# Side-chain replacements in a helical minibinder against LolA

The starting design is a 77-residue minibinder that lays its second and third helices across the β-strands of the cell envelope biogenesis protein LolA.

Target sequence: MNRRTLLALSLLPLTAQVAAAQPPAALSARDRADIARVETYLGAMRTLKARFLQVGPDGSTTQGTAWIQRPGRMRFEYDPPTPLLLVASHGEGIFQDKQLGQVSHFPLSSTPLGILLADRITLSGDVTVVGVDRQPGQLQVALIRTKSPGDGSLTLIFADNPLALRQWTVVDAQQNETRVSLFNMELGGTFDPKLFEFTLPTNPGGVPRGG

Starting binder: GRLRRFVAVLRRYIATADLSPSQRAALQQFLALAEAEYAKGDPSRDDPIVEAFGRSIRVFFQHVGGEDPAFLRELMS

Predicted complex (target, then binder):
């Protein structure tokens, strides 16, 4: 028997399977149960403080401290010497570079992360779950805005048993990925409202304006 | 120098890219700040200035979306 390697034929069925476009799968009963668990978790996560590590699409890294208070409030304070601050409240985000004097405004509704800051987080209706991925000890839920699916996605990455948010990934309309990892997480704290206020830099004779 | 090229690349990108109002306003402010630095006429400061602008622009896009990696590579070259 000189054809012990005859199995080359069995690859053809795999090639045909690979050639077929995989249609978007409907959410299974298990997926819906996992989504419900995530909704319960996020509904209870009214406040979060954590250290963060942010990795951009080019592999660049930044880090600092993050505060989130739903609805619509967040602060990302970058570690020195990085002179960056991101603050959001009342649906408006403000990005500041203290070294350059840059101050930029943007609406939270124009960002994928804004999904996480909604007043009520329901993973249906205004938000669509486009994927649920389960690995041992991990659960991932990929989200889009139902009315603007091309604007990007937010994937939430949880440790499981017990369920705990660990990372999120933002993919923008150009398919660029930014990953945020959280550590030293504290849930359920109370924050001074001034944490989410922005004050314009003071200059000679100027008056600071935060809002 | 490098800051002159940075300003030219940024100006062209603002003129040609499909930008949201927030992205456009932010990049226009970055451009105005970079032009002010260029006007100081100190080429020895080009590298640290370009790196600072590049960092800020990257982090801004990481939150707002719309980063164009080819643009950023050209901008930082």
């Amino acid at each position: 028997m000189n054809r012990r390697t005859l199995l080359a034929l069995s690859l053809l069925p795999l090639t045909a399977q690979v050639a077929a476009a995989q249609p978007p799968a409907a959410l299974s009963a298990r997926d819906r149960a996992d989504i419900a668990r995530v909704e319960t978790y996020l509904g209870a996560m009214r406040t979060l403080k954590a250290r963060f590590l942010q990795v951009g699409p080019d592999g660049s890294t930044t880090q600092g401290t993050a505060w989130i208070q739903r609805p619509g409030r967040m602060r990302f304070e970058y570690d020195p010497p990085t002179p960056l601050l991101l603050v959001a409240s009342h649906g408006e985000g403000i990005f500041q570079d203290k070294q350059l004097g840059q101050v930029s405004h943007f609406p939270l509704s124009s960002t994928p992360l804004g999904i996480l800051l909604a007043d009520r987080i329901t993973l249906s209706g205004d938000v669509t779950v486009v994927g649920v991925d389960r690995q041992p000890g991990q659960l991932q839920v990929a989200l889009i805005r139902t009315k603007s699916p091309g604007d990007g996605s937010l994937t939430l990455i949880f440790a499981d048993n017990p369920l705990a948010l660990r990372q999120w990934t933002v993919v923008d309309a150009q398919q660029n990925e930014t990953r945020v990892s959280l550590f030293n997480m504290e849930l359920g704290g109370t924050f001074d409202p001034k944490l989410f206020e922005f004050t314009l830099p003071t200059n000679p004779g100027g008056v600071p304006r935060g809002g | 120098g490098r800051l002159r090229r940075f300003v030219a690349v940024l100006r062209r990108y603002i003129a040609t890219a499909d930008l949201s109002p927030s992205q456009r306003a932010a990049l226009q402010q970055f451009l105005a700040l970079a032009e002010a630095e260029y006007a100081k006429g100190d080429p020895s400061r080009d590298d640290p200035i370009v790196e600072a602008f590049g960092r800020s622009i990257r982090v801004f896009f990481q939150h707002v979306g719309g980063e164009d990696p080819a643009f950023l590579r050209e901008l930082m070259s």

Binder helix 2 runs past LolA's Q102. Helix 3 sets V59, F60 and H63 against a largely hydrophobic target patch that includes F76, Y78, L84, L86 and F95, and the following loop makes backbone hydrogen bonds to LolA's D172, Q174 and N176. All structures and binding effects here come from computation rather than experiment.

## Candidate 1: F30H and H63Y

Binder F30 rests on LolA's Q102 and hydrogen-bonds to it through the backbone, while H63 touches target F76 and L86 and bonds to Y78. The pair is predicted to diminish binding relative to the start. Y63 adds a bond to LolA's Q54, but binder positions 26 and 30 lose their backbone bonds to Q102, which may outweigh that gain.

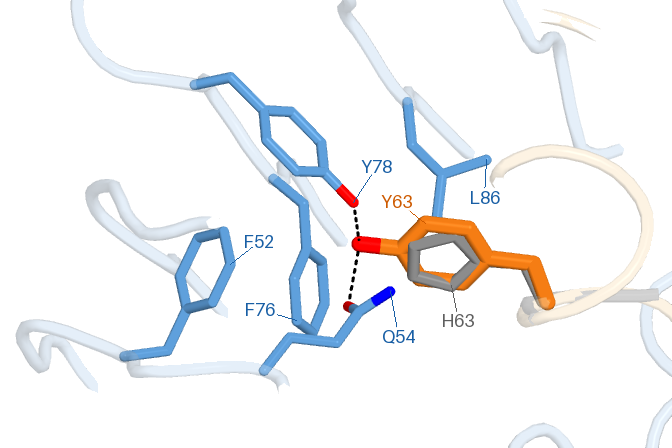
H63Y near LolA's Q54, F76, Y78 and L86, with the old side chain gray, the new one orange and target residues blue. Here and below, any dashes link polar atoms that lie close in one sampled model; the discussion ignores those that don't recur across predictions.

## Candidate 2: A26T and Q62Y

The backbone of A26 bonds to LolA's Q102, and Q62 bonds to target Q54 beside G56 and T178. Predicted binding diminishes sharply. T26 reaches LolA's S104, but Y62 only leans on Q54, and helix 2 loses hydrogen bonds to Q102. Either loss could be responsible.

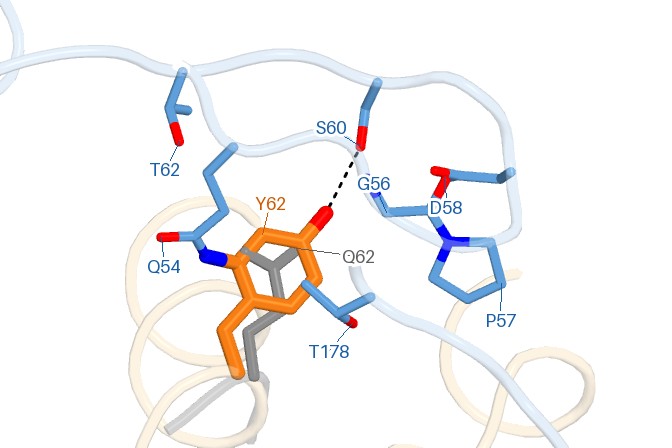
Q62Y beside target Q54, G56 and T178.

## Candidate 3: S22F, F60Y and E67R

S22 touches LolA's F106, F60 covers its F95 and S104, and E67 lies against its P57 with backbone bonds to D172 and N176. Together these replacements are predicted to diminish binding greatly. No reliable bound arrangement emerges, so contacts cannot explain why.

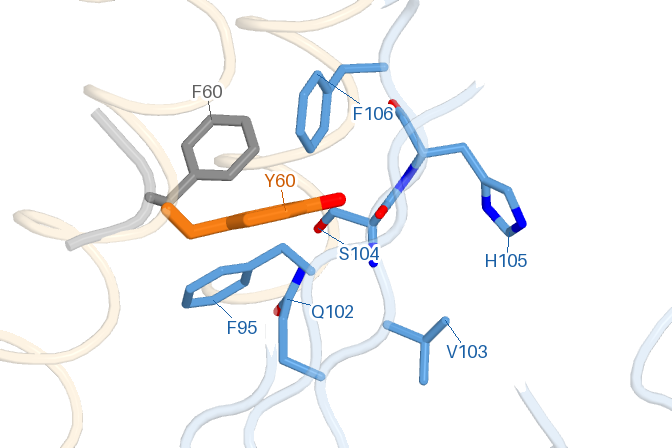
F60Y overlaid on the earlier design's pose, near target F95 and S104.

## Candidate 4: R58H and Q62S

Binder R58 forms a salt bridge with target D58, and binder Q62 bonds to target Q54. This candidate is expected to diminish binding severely. Its placement is uncertain, though two shorter side chains, with histidine mostly uncharged, would plausibly sacrifice both links.

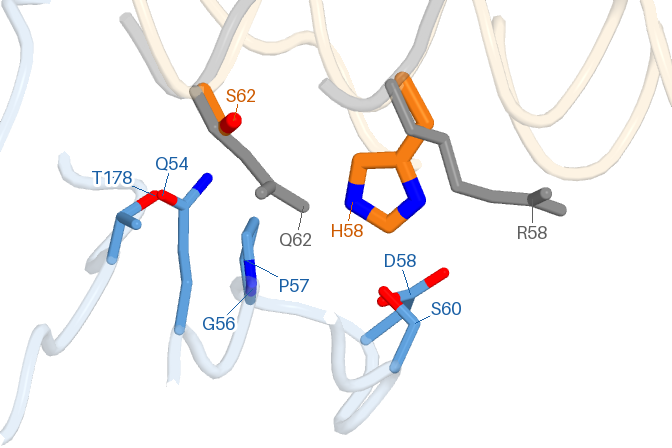
R58H and Q62S overlaid on the earlier design's pose, near target Q54 and D58.

## Candidate 5: F53H

F53, in helix 3, sits against LolA's L100. This single replacement is predicted to diminish binding greatly. H53 still touches L100, so the contacts alone do not explain it; a smaller, more polar ring probably makes a poorer partner for leucine.

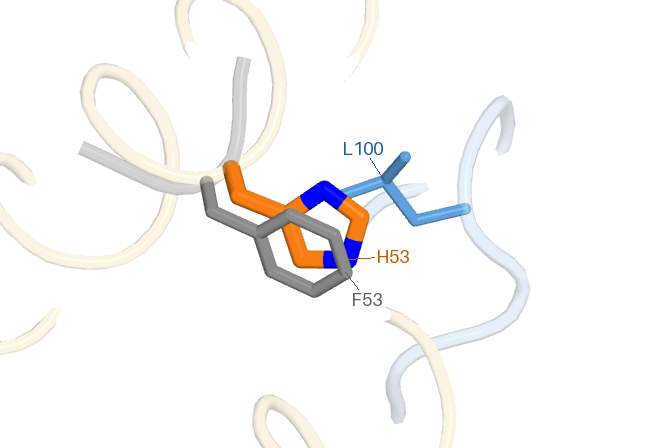
F53H against target L100.

## Candidate 6: L33E and E67L

L33 flanks LolA's Q102, while E67 meets its P57, D172 and N176. Modelled binding diminishes steeply, and the complex is too uncertain to interpret. Putting a charge in place of a packed leucine may be costly, but the two effects cannot be separated.

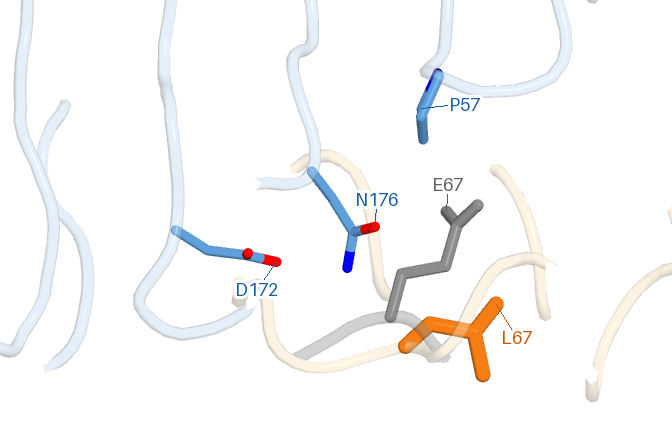
E67L near target P57, D172 and N176.

## Candidate 7: E67M

In the starting design, still the best so far, E67 touches LolA's P57 and bonds through its backbone to D172 and N176. Methionine is predicted to boost binding strongly, and it is carried forward.

M67 keeps only the backbone bond to N176, while binder R55 gains a salt bridge with target D97. The benefit may come from removing a negative charge near LolA's acidic D172. Leucine removes that charge too, but L33E could have masked the gain.

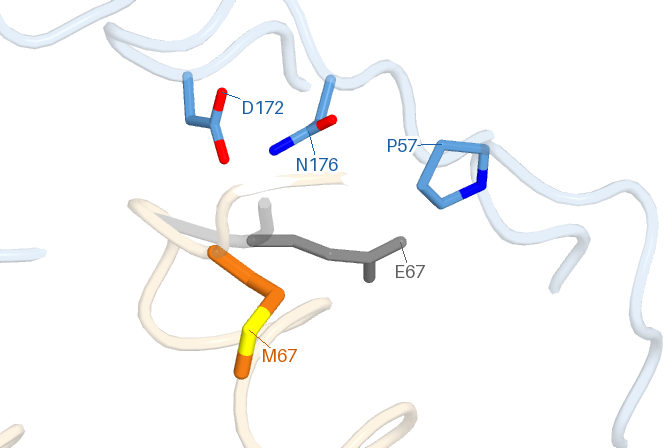
E67M beside target P57, D172 and N176.

## Candidate 8: A52V

A52, in helix 3, only grazes LolA's D97, Q99 and L100. Compared with the M67 design, valine is predicted to diminish binding. V52 makes fuller contact with Q99 and L100, but binder F30 now touches L100 too and loses its backbone bond to target Q102. The added bulk may nudge helix 2 out of position.

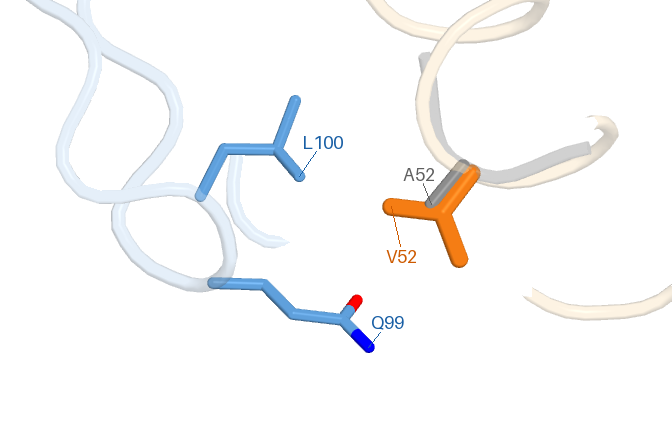
A52V next to target Q99 and L100.

## Candidate 9: H63W and M67N

In the best design so far, H63 touches LolA's F76 and L86 and bonds to Q54 and Y78, while the M67 backbone bonds to target N176. These replacements boost predicted binding, and both are kept.

W63 retains the F76, L86 and Y78 contacts and reaches LolA's L113. N67 bonds to target D172 through both side chain and backbone while still holding N176, although the binder's R55 salt bridge disappears. Fuller hydrophobic packing and a neutral partner for the aspartate could each contribute.

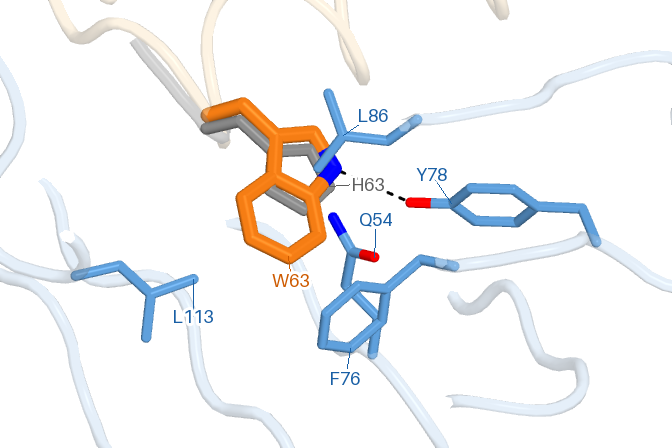
H63W among target F76, Y78, L86 and L113.

## Candidate 10: F30L and F60W

F30 lies on LolA's Q102, and F60 on its F95 and S104. Against the W63/N67 design, the pair is predicted to diminish binding greatly. Both new side chains keep those neighbours, yet binder positions 26, 29 and 30 lose hydrogen bonds to Q102, and binder S56 switches from target D97 to Q102. The altered sizes may shift how the helices sit.

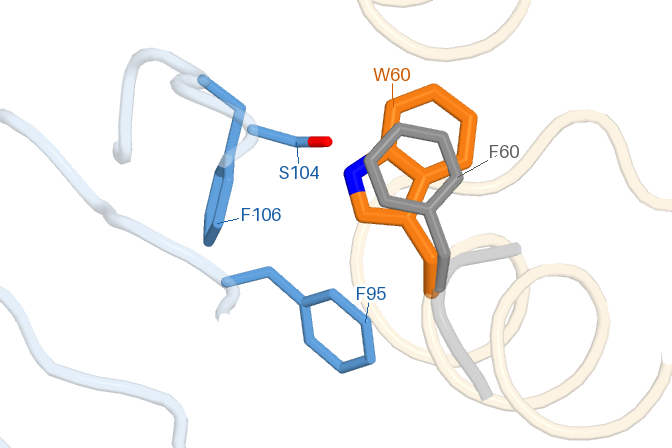
F60W by target F95, S104 and F106.

## Candidate 11: F30R

Here only F30, the ring against LolA's Q102, changes. Arginine is expected to diminish binding sharply. R30 bonds to target S104, and new contacts appear elsewhere, but the backbone bonds from binder positions 26 and 30 to Q102 vanish. The extra contacts apparently cannot make up for that loosened grip.

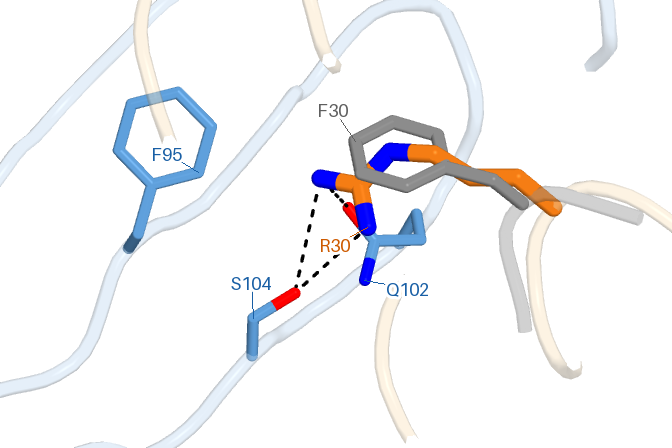
F30R near target F95, Q102 and S104.

## Candidate 12: F30Y, F60Y and N67Y

F30 contacts LolA's Q102, F60 its F95 and S104, and N67 its D172 and N176. The three tyrosines are predicted to boost binding, making this the best design so far.

Y30 preserves the backbone bond to Q102, and Y60 keeps its neighbours. Y67 retains both backbone bonds and adds packing on target P57, while binder W63 gains target F95. Aromatic rings pack well against proline, which may help, but no replacement earns the credit alone. F60Y also appears in candidate 3, so its accompanying changes evidently matter.

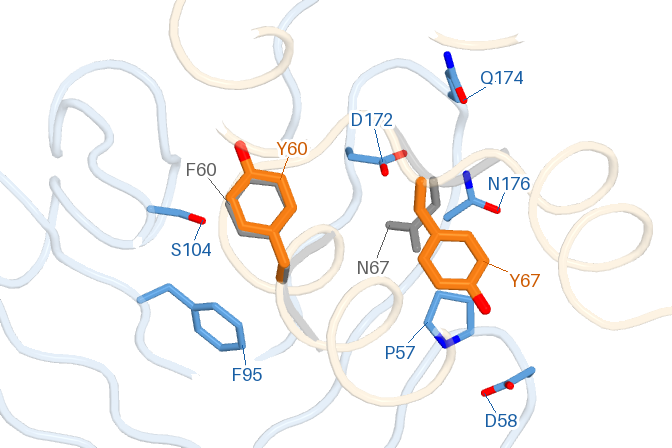
N67Y and F60Y with target P57, F95, S104, D172 and N176.

## Candidate 13: Y67W

Y67 rests on LolA's P57 and N176, its backbone bonded to D172 and N176. Tryptophan leaves predicted binding essentially unchanged, so tyrosine stays. W67 keeps these contacts and also touches target D58, suggesting that one ring already covers the useful surface.

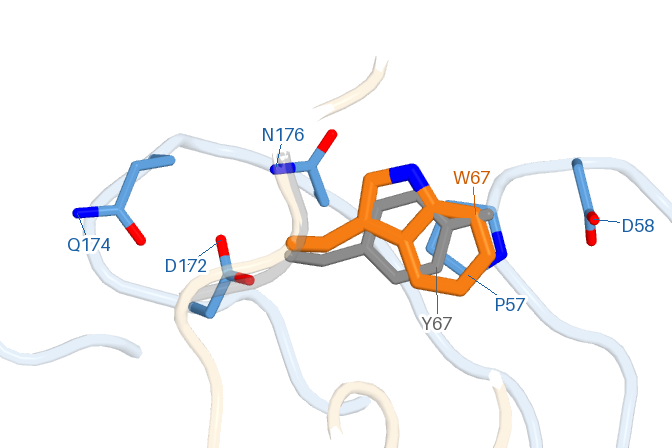
Y67W beside target P57, D58 and N176.

## Candidate 14: S56H

The small binder residue S56 touches and hydrogen-bonds to LolA's D97. With histidine, computed binding diminishes greatly. H56 still bonds to D97 and reaches target P83 and L84, but binder S22 leaves target F106 and Y30 loses its backbone bond to Q102. The larger ring may act as a wedge.

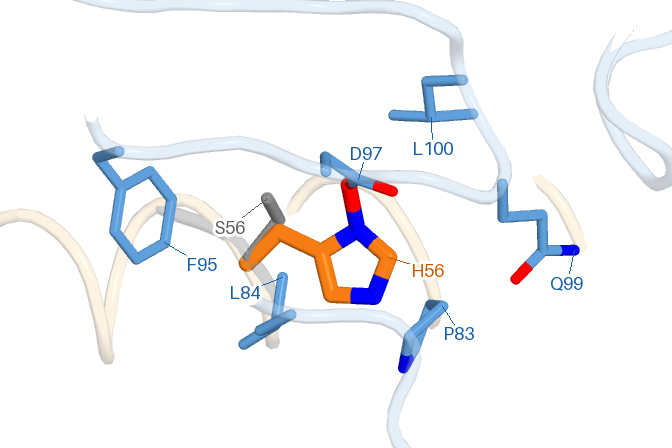
S56H among target P83, L84 and D97.

## Candidate 15: Y30I and E37A

Y30 holds LolA's Q102, whereas E37 has no consistent target contact. The pair is predicted to diminish binding. A37 likewise makes no lasting contact, and I30 still touches Q102, but binder positions 26, 29 and 30 lose their hydrogen bonds to it. This resembles the other departures from phenylalanine or tyrosine at 30, though E37A may contribute.

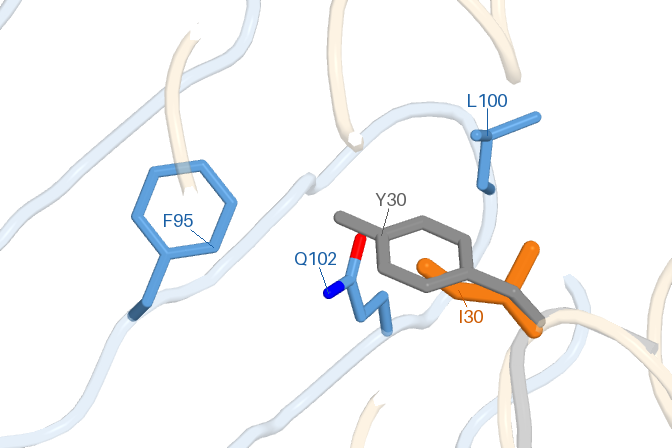
Y30I near target F95, L100 and Q102.

## The final design and what LolA wants

Candidate 12 is the best overall: GRLRRFVAVLRRYIATADLSPSQRAALQQYLALAEAEYAKGDPSRDDPIVEAFGRSIRVYFQWVGGYDPAFLRELMS

It carries F30Y, F60Y, H63W and E67Y relative to the start. Together they are predicted to boost binding greatly, and the interface is modelled with confidence.

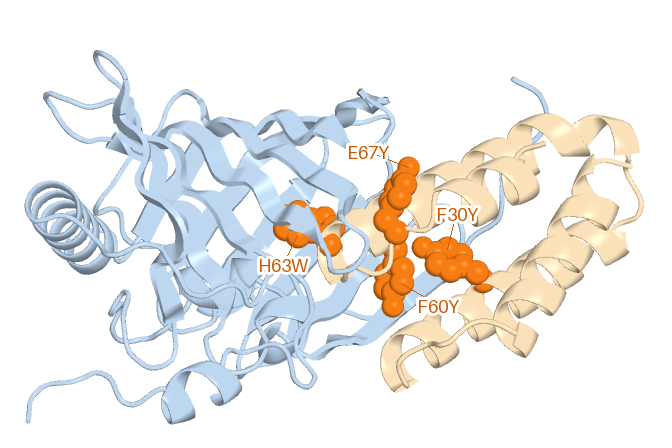
The final complex, with LolA pale blue, the binder pale orange and side chains that differ from the start as orange spheres.

On binder helix 3, the predictions favor hydrophobic and aromatic side chains: phenylalanine at 53 against LolA's L100, and phenylalanine or tyrosine at 60 with tryptophan at 63 over the patch around its F76 and F95. The evidence for 60 and 63 comes only from combined replacements. Binder positions 52 and 56 do better small. R58 and Q62 seem worth keeping for their links to target D58 and Q54, though neither is changed alone.

On helix 2, the predictions favor phenylalanine or tyrosine at 30, with the hydrogen bonds to LolA's Q102 intact. At loop position 67, they favor an uncharged residue whose backbone still bonds to target N176, with tyrosine and tryptophan about equal. They argue against glutamate at 67, arginine at 30, histidine at 53 or 56, and added bulk that gains local contacts at the expense of the bonds around LolA's Q102.